The target is a response regulatory domain-containing protein from Gammaproteobacteria. The site is the face of a helix near its N-terminus, together with the loop leading into that helix and a proline-containing loop from later in the chain. The binder is a helical minibinder of 92 residues. All structures and binding effects here are computed estimates that only experiments could confirm.

Target sequence: MNVLVVEDNKAVSLIICRIIEELGHQYVLAADGEAALRLYHQRDIDLLILDVELPILDGFTVARDVRNGNAHIPILFISGNSSEACFQQCLDAGGDTLMPKPLRPSELRTWLNSRLVTHHNSAPASPAAG

Starting binder: SRSYMIRALIEFFREIIVLEGILPKDADGGVWAEVERDIEEFLNKFTDEEIYVLYMFAKSRELTEEERKIIMRLFKLVDKFIDEVAEKLRRQ

Mutations are always in the binder. Each candidate is compared with the current lead, initially the starting design.

The first candidate combines Phe57→Trp, Leu63→Arg and Asp79→Leu, and is predicted to be strongly deleterious. No reliable binding arrangement emerges, so there are no new contacts to read. In the lead, Phe57 rests against target Ala11, Val12, Ile15 and Pro102, Leu63 grazes Pro102, and Asp79 hydrogen-bonds to the target's Lys10 backbone. Crowding or the loss of that bond could be responsible.

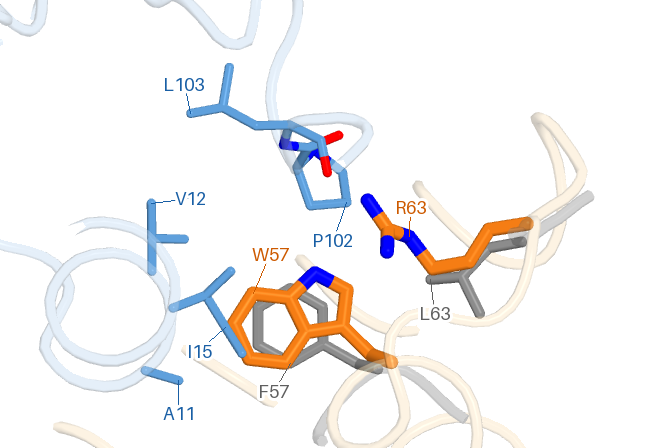
Phe57→Trp and Leu63→Arg overlaid on the lead's pose near target Ala11, Val12, Ile15 and Pro102, with old side chains gray, new ones orange and target residues blue. Each close-up shows one of several predicted models, with close polar atoms joined by dashes; the description keeps to bonds found in a majority of the models.

With Glu15→Leu, Leu19→Lys and Glu20→Gln, the modelled interface deteriorates. Leu15 cannot keep the salt bridge to target Arg18. Lys19 hydrogen-bonds to target Tyr27 but gives up leucine's contacts with Ser13, Cys17 and Leu29, probably a poor trade on a largely nonpolar patch. Gln20 still touches target Lys10.

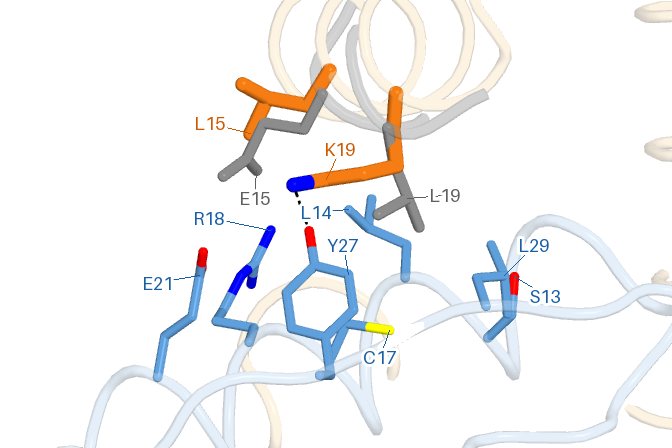
Leu19→Lys and Glu15→Leu beside target Leu14, Cys17, Arg18, Tyr27 and Leu29.

Pairing Phe57→His with Ile71→Thr is computed to be unfavorable. His57 gains a hydrogen bond to the target's Ala11 backbone but loses Val12 and Pro102, while Thr71 only skims Pro102. Both mutations strip nonpolar cover from that proline, which may explain the result.

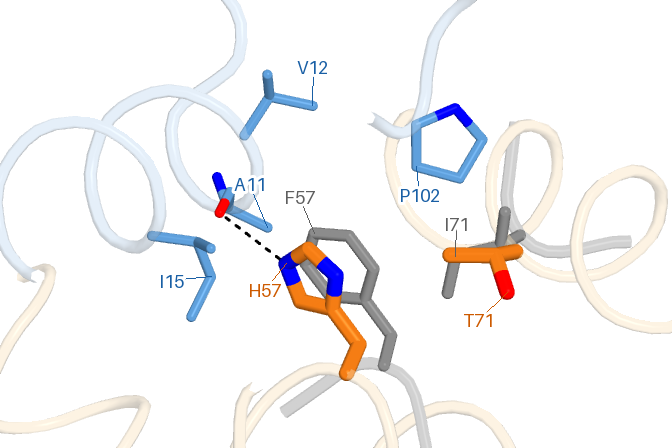
Phe57→His and Ile71→Thr with target Ala11, Val12, Ile15 and Pro102.

A candidate carrying Leu19→Tyr, Glu20→Ser and Phe57→Tyr is less likely to bind, by the model. Tyr19 and Ser20 keep their predecessors' partners. Tyr57, like histidine, bonds to the target's Ala11 backbone and lets go of Val12 and Pro102, suggesting that a polar group draws the ring away from useful packing.

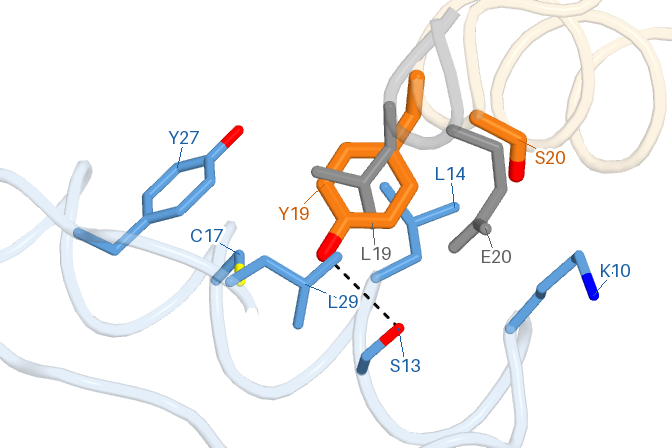
Leu19→Tyr and Glu20→Ser with target Lys10, Leu14, Cys17, Tyr27 and Leu29.

Glu15→Asp, Leu19→Arg and Ala58→Ser together are predicted to be deleterious. Asp15 retains the salt bridge to target Arg18 but loses Leu14, and position 58 loses its backbone hydrogen bond to Arg18. Arg19 bonds to target Tyr27 while leaving Ser13 and Cys17, much as lysine does.

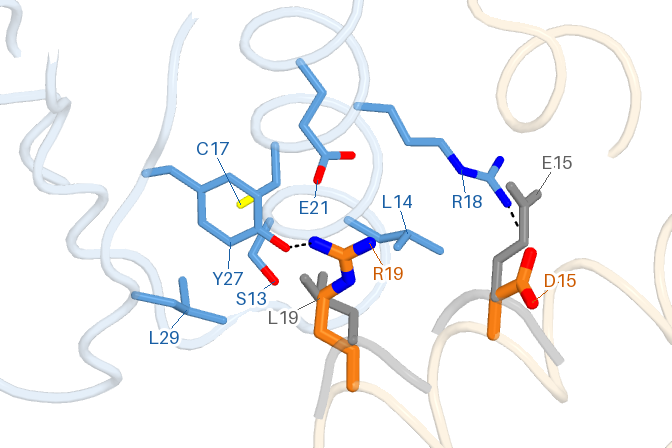
Leu19→Arg and Glu15→Asp near target Leu14, Cys17, Arg18 and Tyr27.

Next come Phe75→Asn and Asp83→Gln, and the modelled interface deteriorates sharply. Phe75 lies against target Asn9, Ala11, Val12 and Pro102, whereas Asn75 makes only a backbone hydrogen bond to Asn9. Neutral Gln83 also forfeits the salt bridge to target Lys10, so packing and charge pairing are lost together.

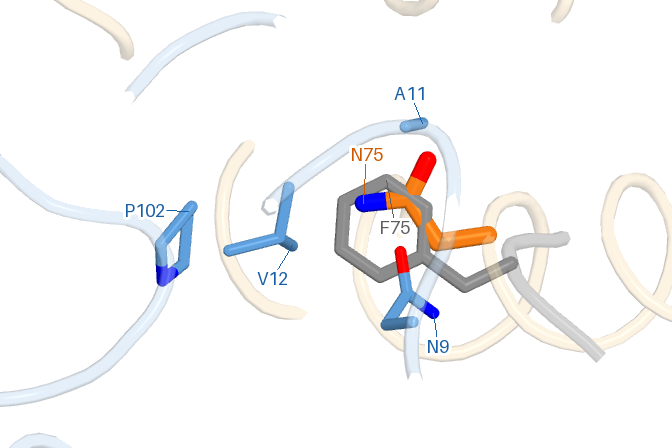
Phe75→Asn with target Asn9, Ala11, Val12 and Pro102.

The combination of Phe12→Tyr, Phe57→Gln and Phe75→Leu is computed to be unfavorable. Tyr12 bonds to the target's Ala11 backbone and keeps Leu14, but loses Arg18. Gln57 holds only target Ile15, and Leu75 loses the ring's packing despite being hydrophobic. Size and shape probably matter at 75 as well as polarity.

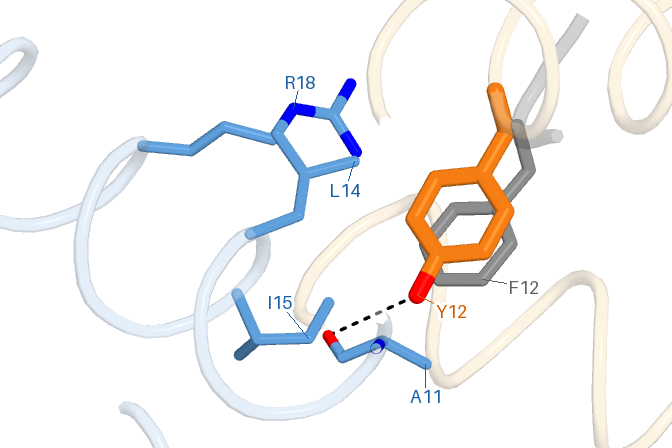
Phe12→Tyr beside target Ala11, Leu14, Ile15 and Arg18.

Phe12→Ile with Arg68→Tyr makes the binder much less likely to bind, by the model. Tyr68 keeps target Pro102, adds contact with Arg104, and moves its hydrogen bond from the Pro102 backbone to that of Leu103. The clearer loss is at 12, where isoleucine hardly reaches target Leu14 and Arg18 and misses Ala11.

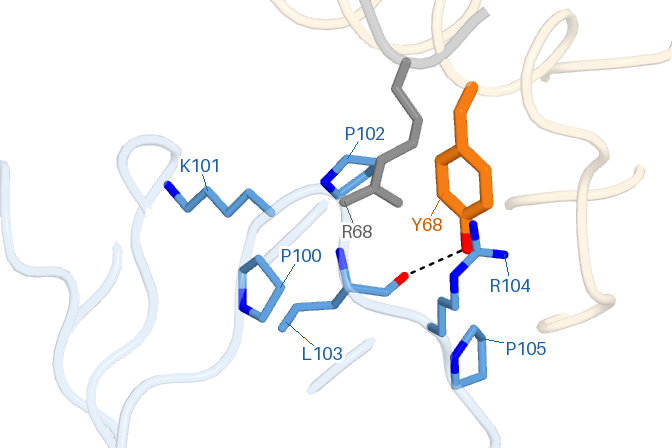
Arg68→Tyr along the target segment from Pro100 to Pro105.

For Phe12→Gln plus Phe75→Thr, the predicted effect is strongly deleterious. Gln12 replaces the ring's packing with a hydrogen bond to target Arg18. Thr75 touches target Ala11 and makes a backbone bond to Asn9, but leaves Val12 and Pro102. The polar contacts apparently cannot replace the aromatic surface.

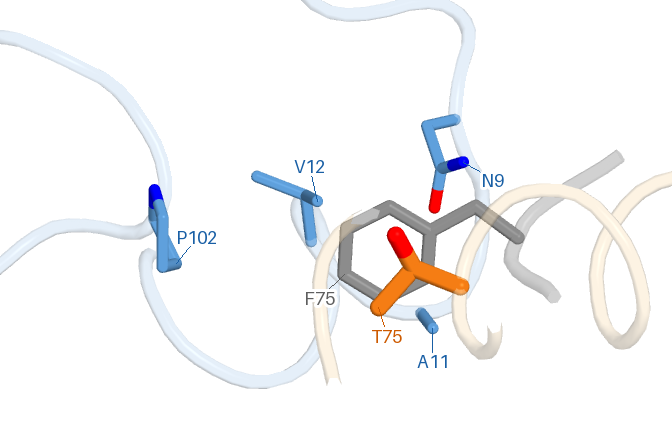
Phe75→Thr near target Asn9, Ala11, Val12 and Pro102.

The modelled interface deteriorates markedly with Phe12→Val and Ile71→Met. Met71 preserves the contact with target Pro102, but Val12 in the binder only brushes target Leu14 and Arg18. As with isoleucine, a short branched side chain seems unable to span the gap.

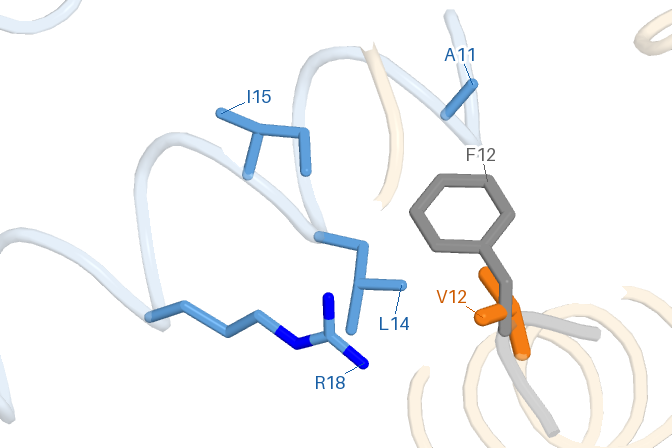
Phe12→Val facing target Ala11, Leu14, Ile15 and Arg18.

Glu62→Asn, Phe75→Tyr and Ile82→Phe are computed to be highly unfavorable as a set. Asn62 loses the salt bridge to target Arg104. Tyr75 keeps target Val12 and Pro102 but drops Asn9 and Ala11, and binder Phe57 slips off Pro102. Phe82 touches target Lys10 just as isoleucine does, with no new partner to compensate.

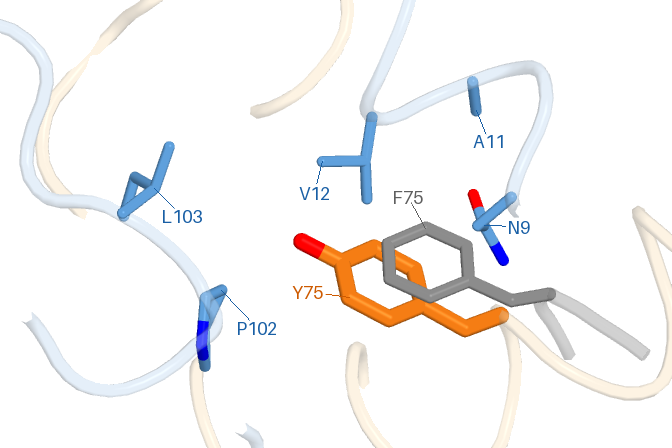
Phe75→Tyr among target Asn9, Ala11, Val12, Pro102 and Leu103.

Introducing Phe12→Asp, Glu20→Thr and Glu62→Gln leaves a candidate far less likely to bind, by the model. Asp12 forms a salt bridge with target Arg18 at the expense of the ring's packing. Thr20 stays against target Lys10, and Gln62 touches target Arg104 without pairing with its charge. Even an extra salt bridge between binder Asp79 and Lys10 does not offset the losses.

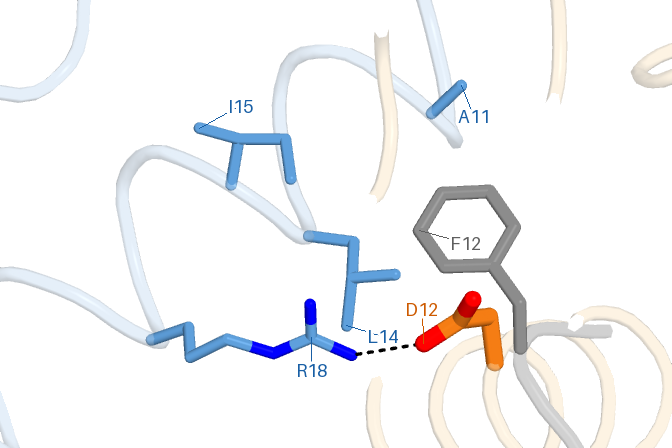
Phe12→Asp with target Ala11, Leu14, Ile15 and Arg18.

Another candidate joins Phe12→Tyr, Phe75→Tyr and Asp79→Ser, and is predicted to be strongly deleterious. Tyr12 looks well seated, keeping the old partners and adding target Ile15 and a bond to the Ala11 backbone. The cost may lie elsewhere: Tyr75 loses target Ala11 and Pro102, and Ser79 touches Asn9 instead of bonding to the Lys10 backbone.

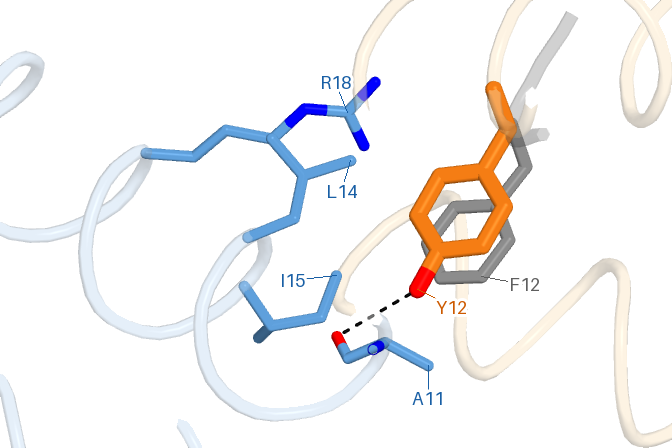
Phe12→Tyr against target Ala11, Leu14, Ile15 and Arg18.

Met72→Thr together with Asp79→Tyr is computed to be very unfavorable, and the model cannot place the binder with confidence. In the lead, Met72 covers target Lys101 and Pro102. Threonine may be too short for that, and tyrosine too bulky for the spot beside the target's Lys10 backbone.

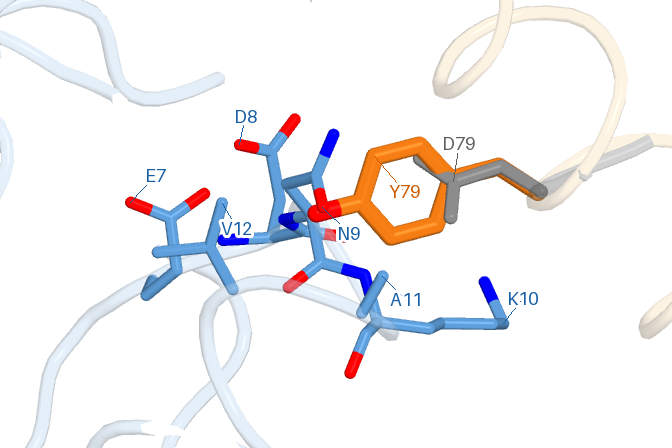
Asp79→Tyr superimposed on the lead's pose near target Asp8, Asn9 and Lys10.

Under Ile16→Leu, Arg68→Ala and Asp79→Met, the modelled interface deteriorates severely, again without a dependable pose. Ile16 normally contacts target Lys10, Ala11 and Leu14, and Arg68 bonds to the Pro102 backbone. The effects cannot be separated, but every candidate so far with a large hydrophobic residue at 79 has ended this way.

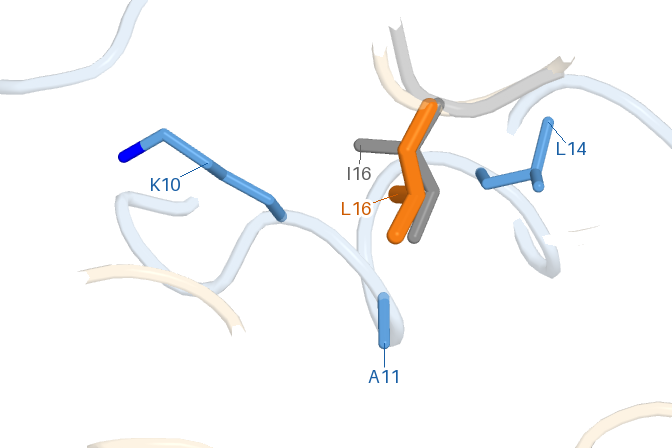
Ile16→Leu superimposed on the lead's pose by target Lys10, Ala11 and Leu14.

The pair Phe12→Tyr and Glu15→Ser is predicted to be strongly deleterious. Tyr12 again bonds to the target's Ala11 backbone and reaches Ile15, but leaves Arg18. Ser15 reduces the Arg18 salt bridge to a hydrogen bond, and binder Ala58 loses its own bond to that arginine. A looser hold on Arg18 is a plausible cause.

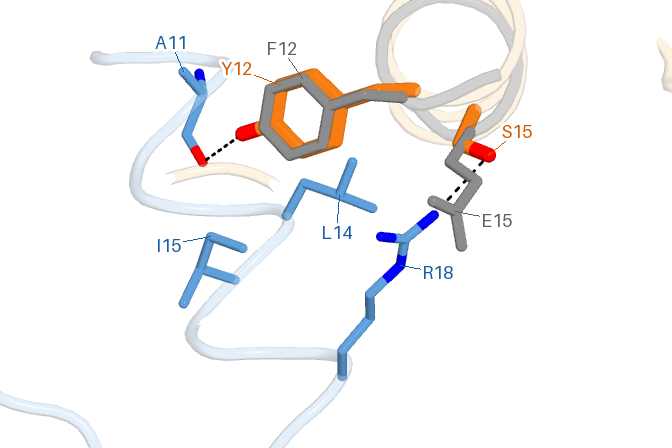
Phe12→Tyr and Glu15→Ser near target Ala11, Leu14, Ile15 and Arg18.

With Leu19→Phe and Asp83→Gln, the binder is much less likely to bind, by the model. Phe19 keeps all of leucine's target partners: Ser13, Leu14, Cys17, Tyr27 and Leu29. Gln83 again loses the salt bridge to target Lys10, making it the likelier culprit, though it is never tested alone.

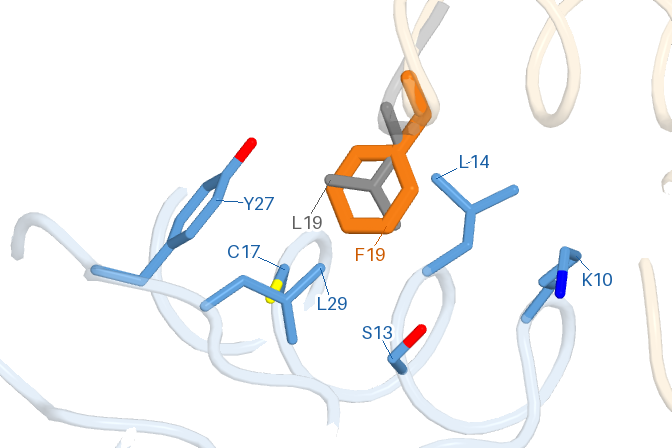
Leu19→Phe with target Ser13, Leu14, Cys17, Tyr27 and Leu29.

Arg68→Lys with Asp79→Asn is computed to be favorable. Asn79 keeps the contact and backbone hydrogen bond with target Lys10 and adds a bond to the Asp8 backbone, plausibly because an amide can donate as well as accept. Lys68 stays against target Pro102, losing the backbone bond but also the close approach to the like charge of Arg104. Either could supply the gain, and both carry forward into the new lead.

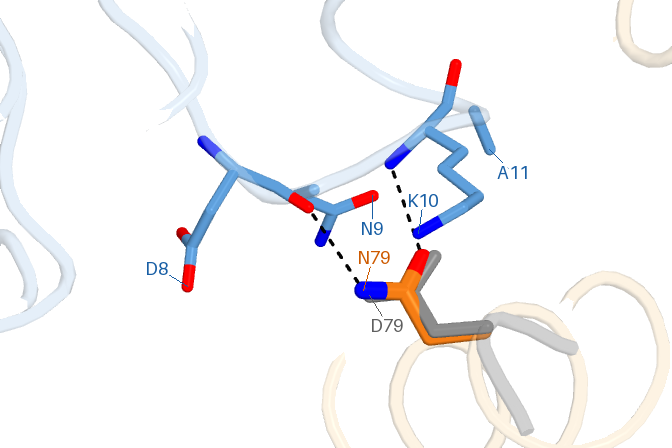
Asp79→Asn beside target Asp8, Asn9, Lys10 and Ala11.

On that background, Leu19→Phe, Glu20→His and Ser60→Ile are predicted to be beneficial. Phe19 covers leucine's patch apart from target Ser13. His20 keeps the target Lys10 contact and adds hydrogen bonds to its backbone and to Ser13. Where Ser60 touches only target Pro105, Ile60 also reaches Ile15, Arg18 and Ile19, probably burying more nonpolar surface.

There are costs: binder Phe12 loses target Ala11 and Arg18, Ala58 loses its bond to Arg18, and Lys68 now sits near target Arg104. All three mutations are kept, with none individually credited.

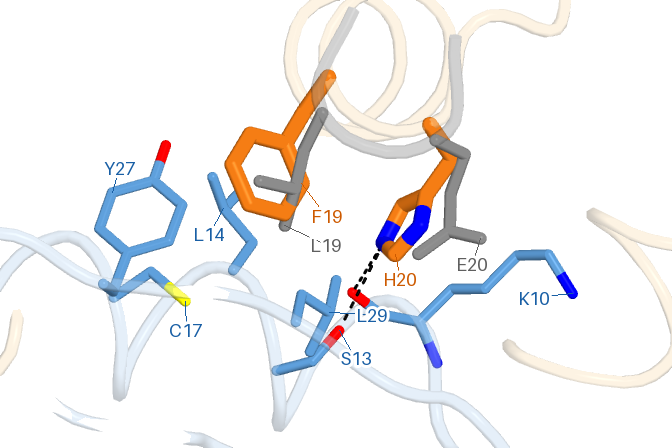
Leu19→Phe and Glu20→His with target Lys10, Ser13, Leu14, Cys17, Tyr27 and Leu29.

The best design overall therefore carries Leu19→Phe, Glu20→His, Ser60→Ile, Arg68→Lys and Asp79→Asn. It has a confidently modelled interface and is more likely to bind than the start, by the model.

Final binder: SRSYMIRALIEFFREIIVFHGILPKDADGGVWAEVERDIEEFLNKFTDEEIYVLYMFAKIRELTEEEKKIIMRLFKLVNKFIDEVAEKLRRQ

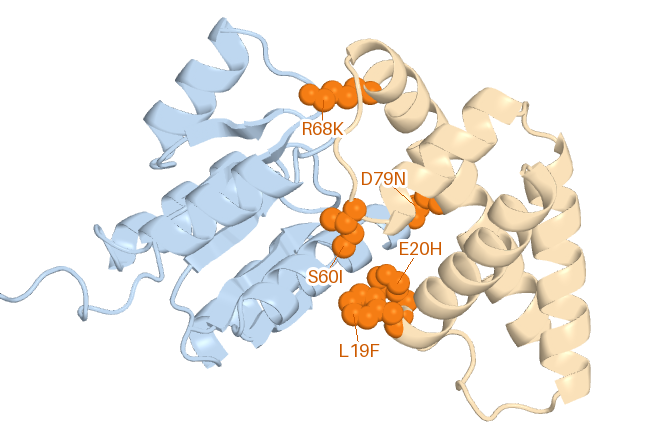
The final complex, with the target pale blue, the binder pale orange and the side chains that differ from the start as orange spheres.

Bearing in mind that every candidate changes several residues, the predictions favor a broad nonpolar core. Phenylalanines at binder positions 12, 57 and 75, supported by Ile16, Ile71 and Met72, cover target Ala11, Val12, Leu14, Ile15 and Pro102. Leucine or phenylalanine suits position 19 against target Cys17, Tyr27 and Leu29, and isoleucine at 60 extends the packing to target Ile19.

Around that core, they favor acids at binder positions 15, 62 and 83, paired with target Arg18, Arg104 and Lys10 respectively. His20 and Asn79 offer hydrogen bonds to the target's backbone around Lys10, and lysine fits at 68 beside target Pro102.

The predictions argue against shrinking the three core rings or making them polar, even with tyrosine, and against positive charge at 19, bulky hydrophobic residues at 79 and neutralizing those three acids. On this target, a new hydrogen bond looks most useful when the existing packing and salt bridges survive it.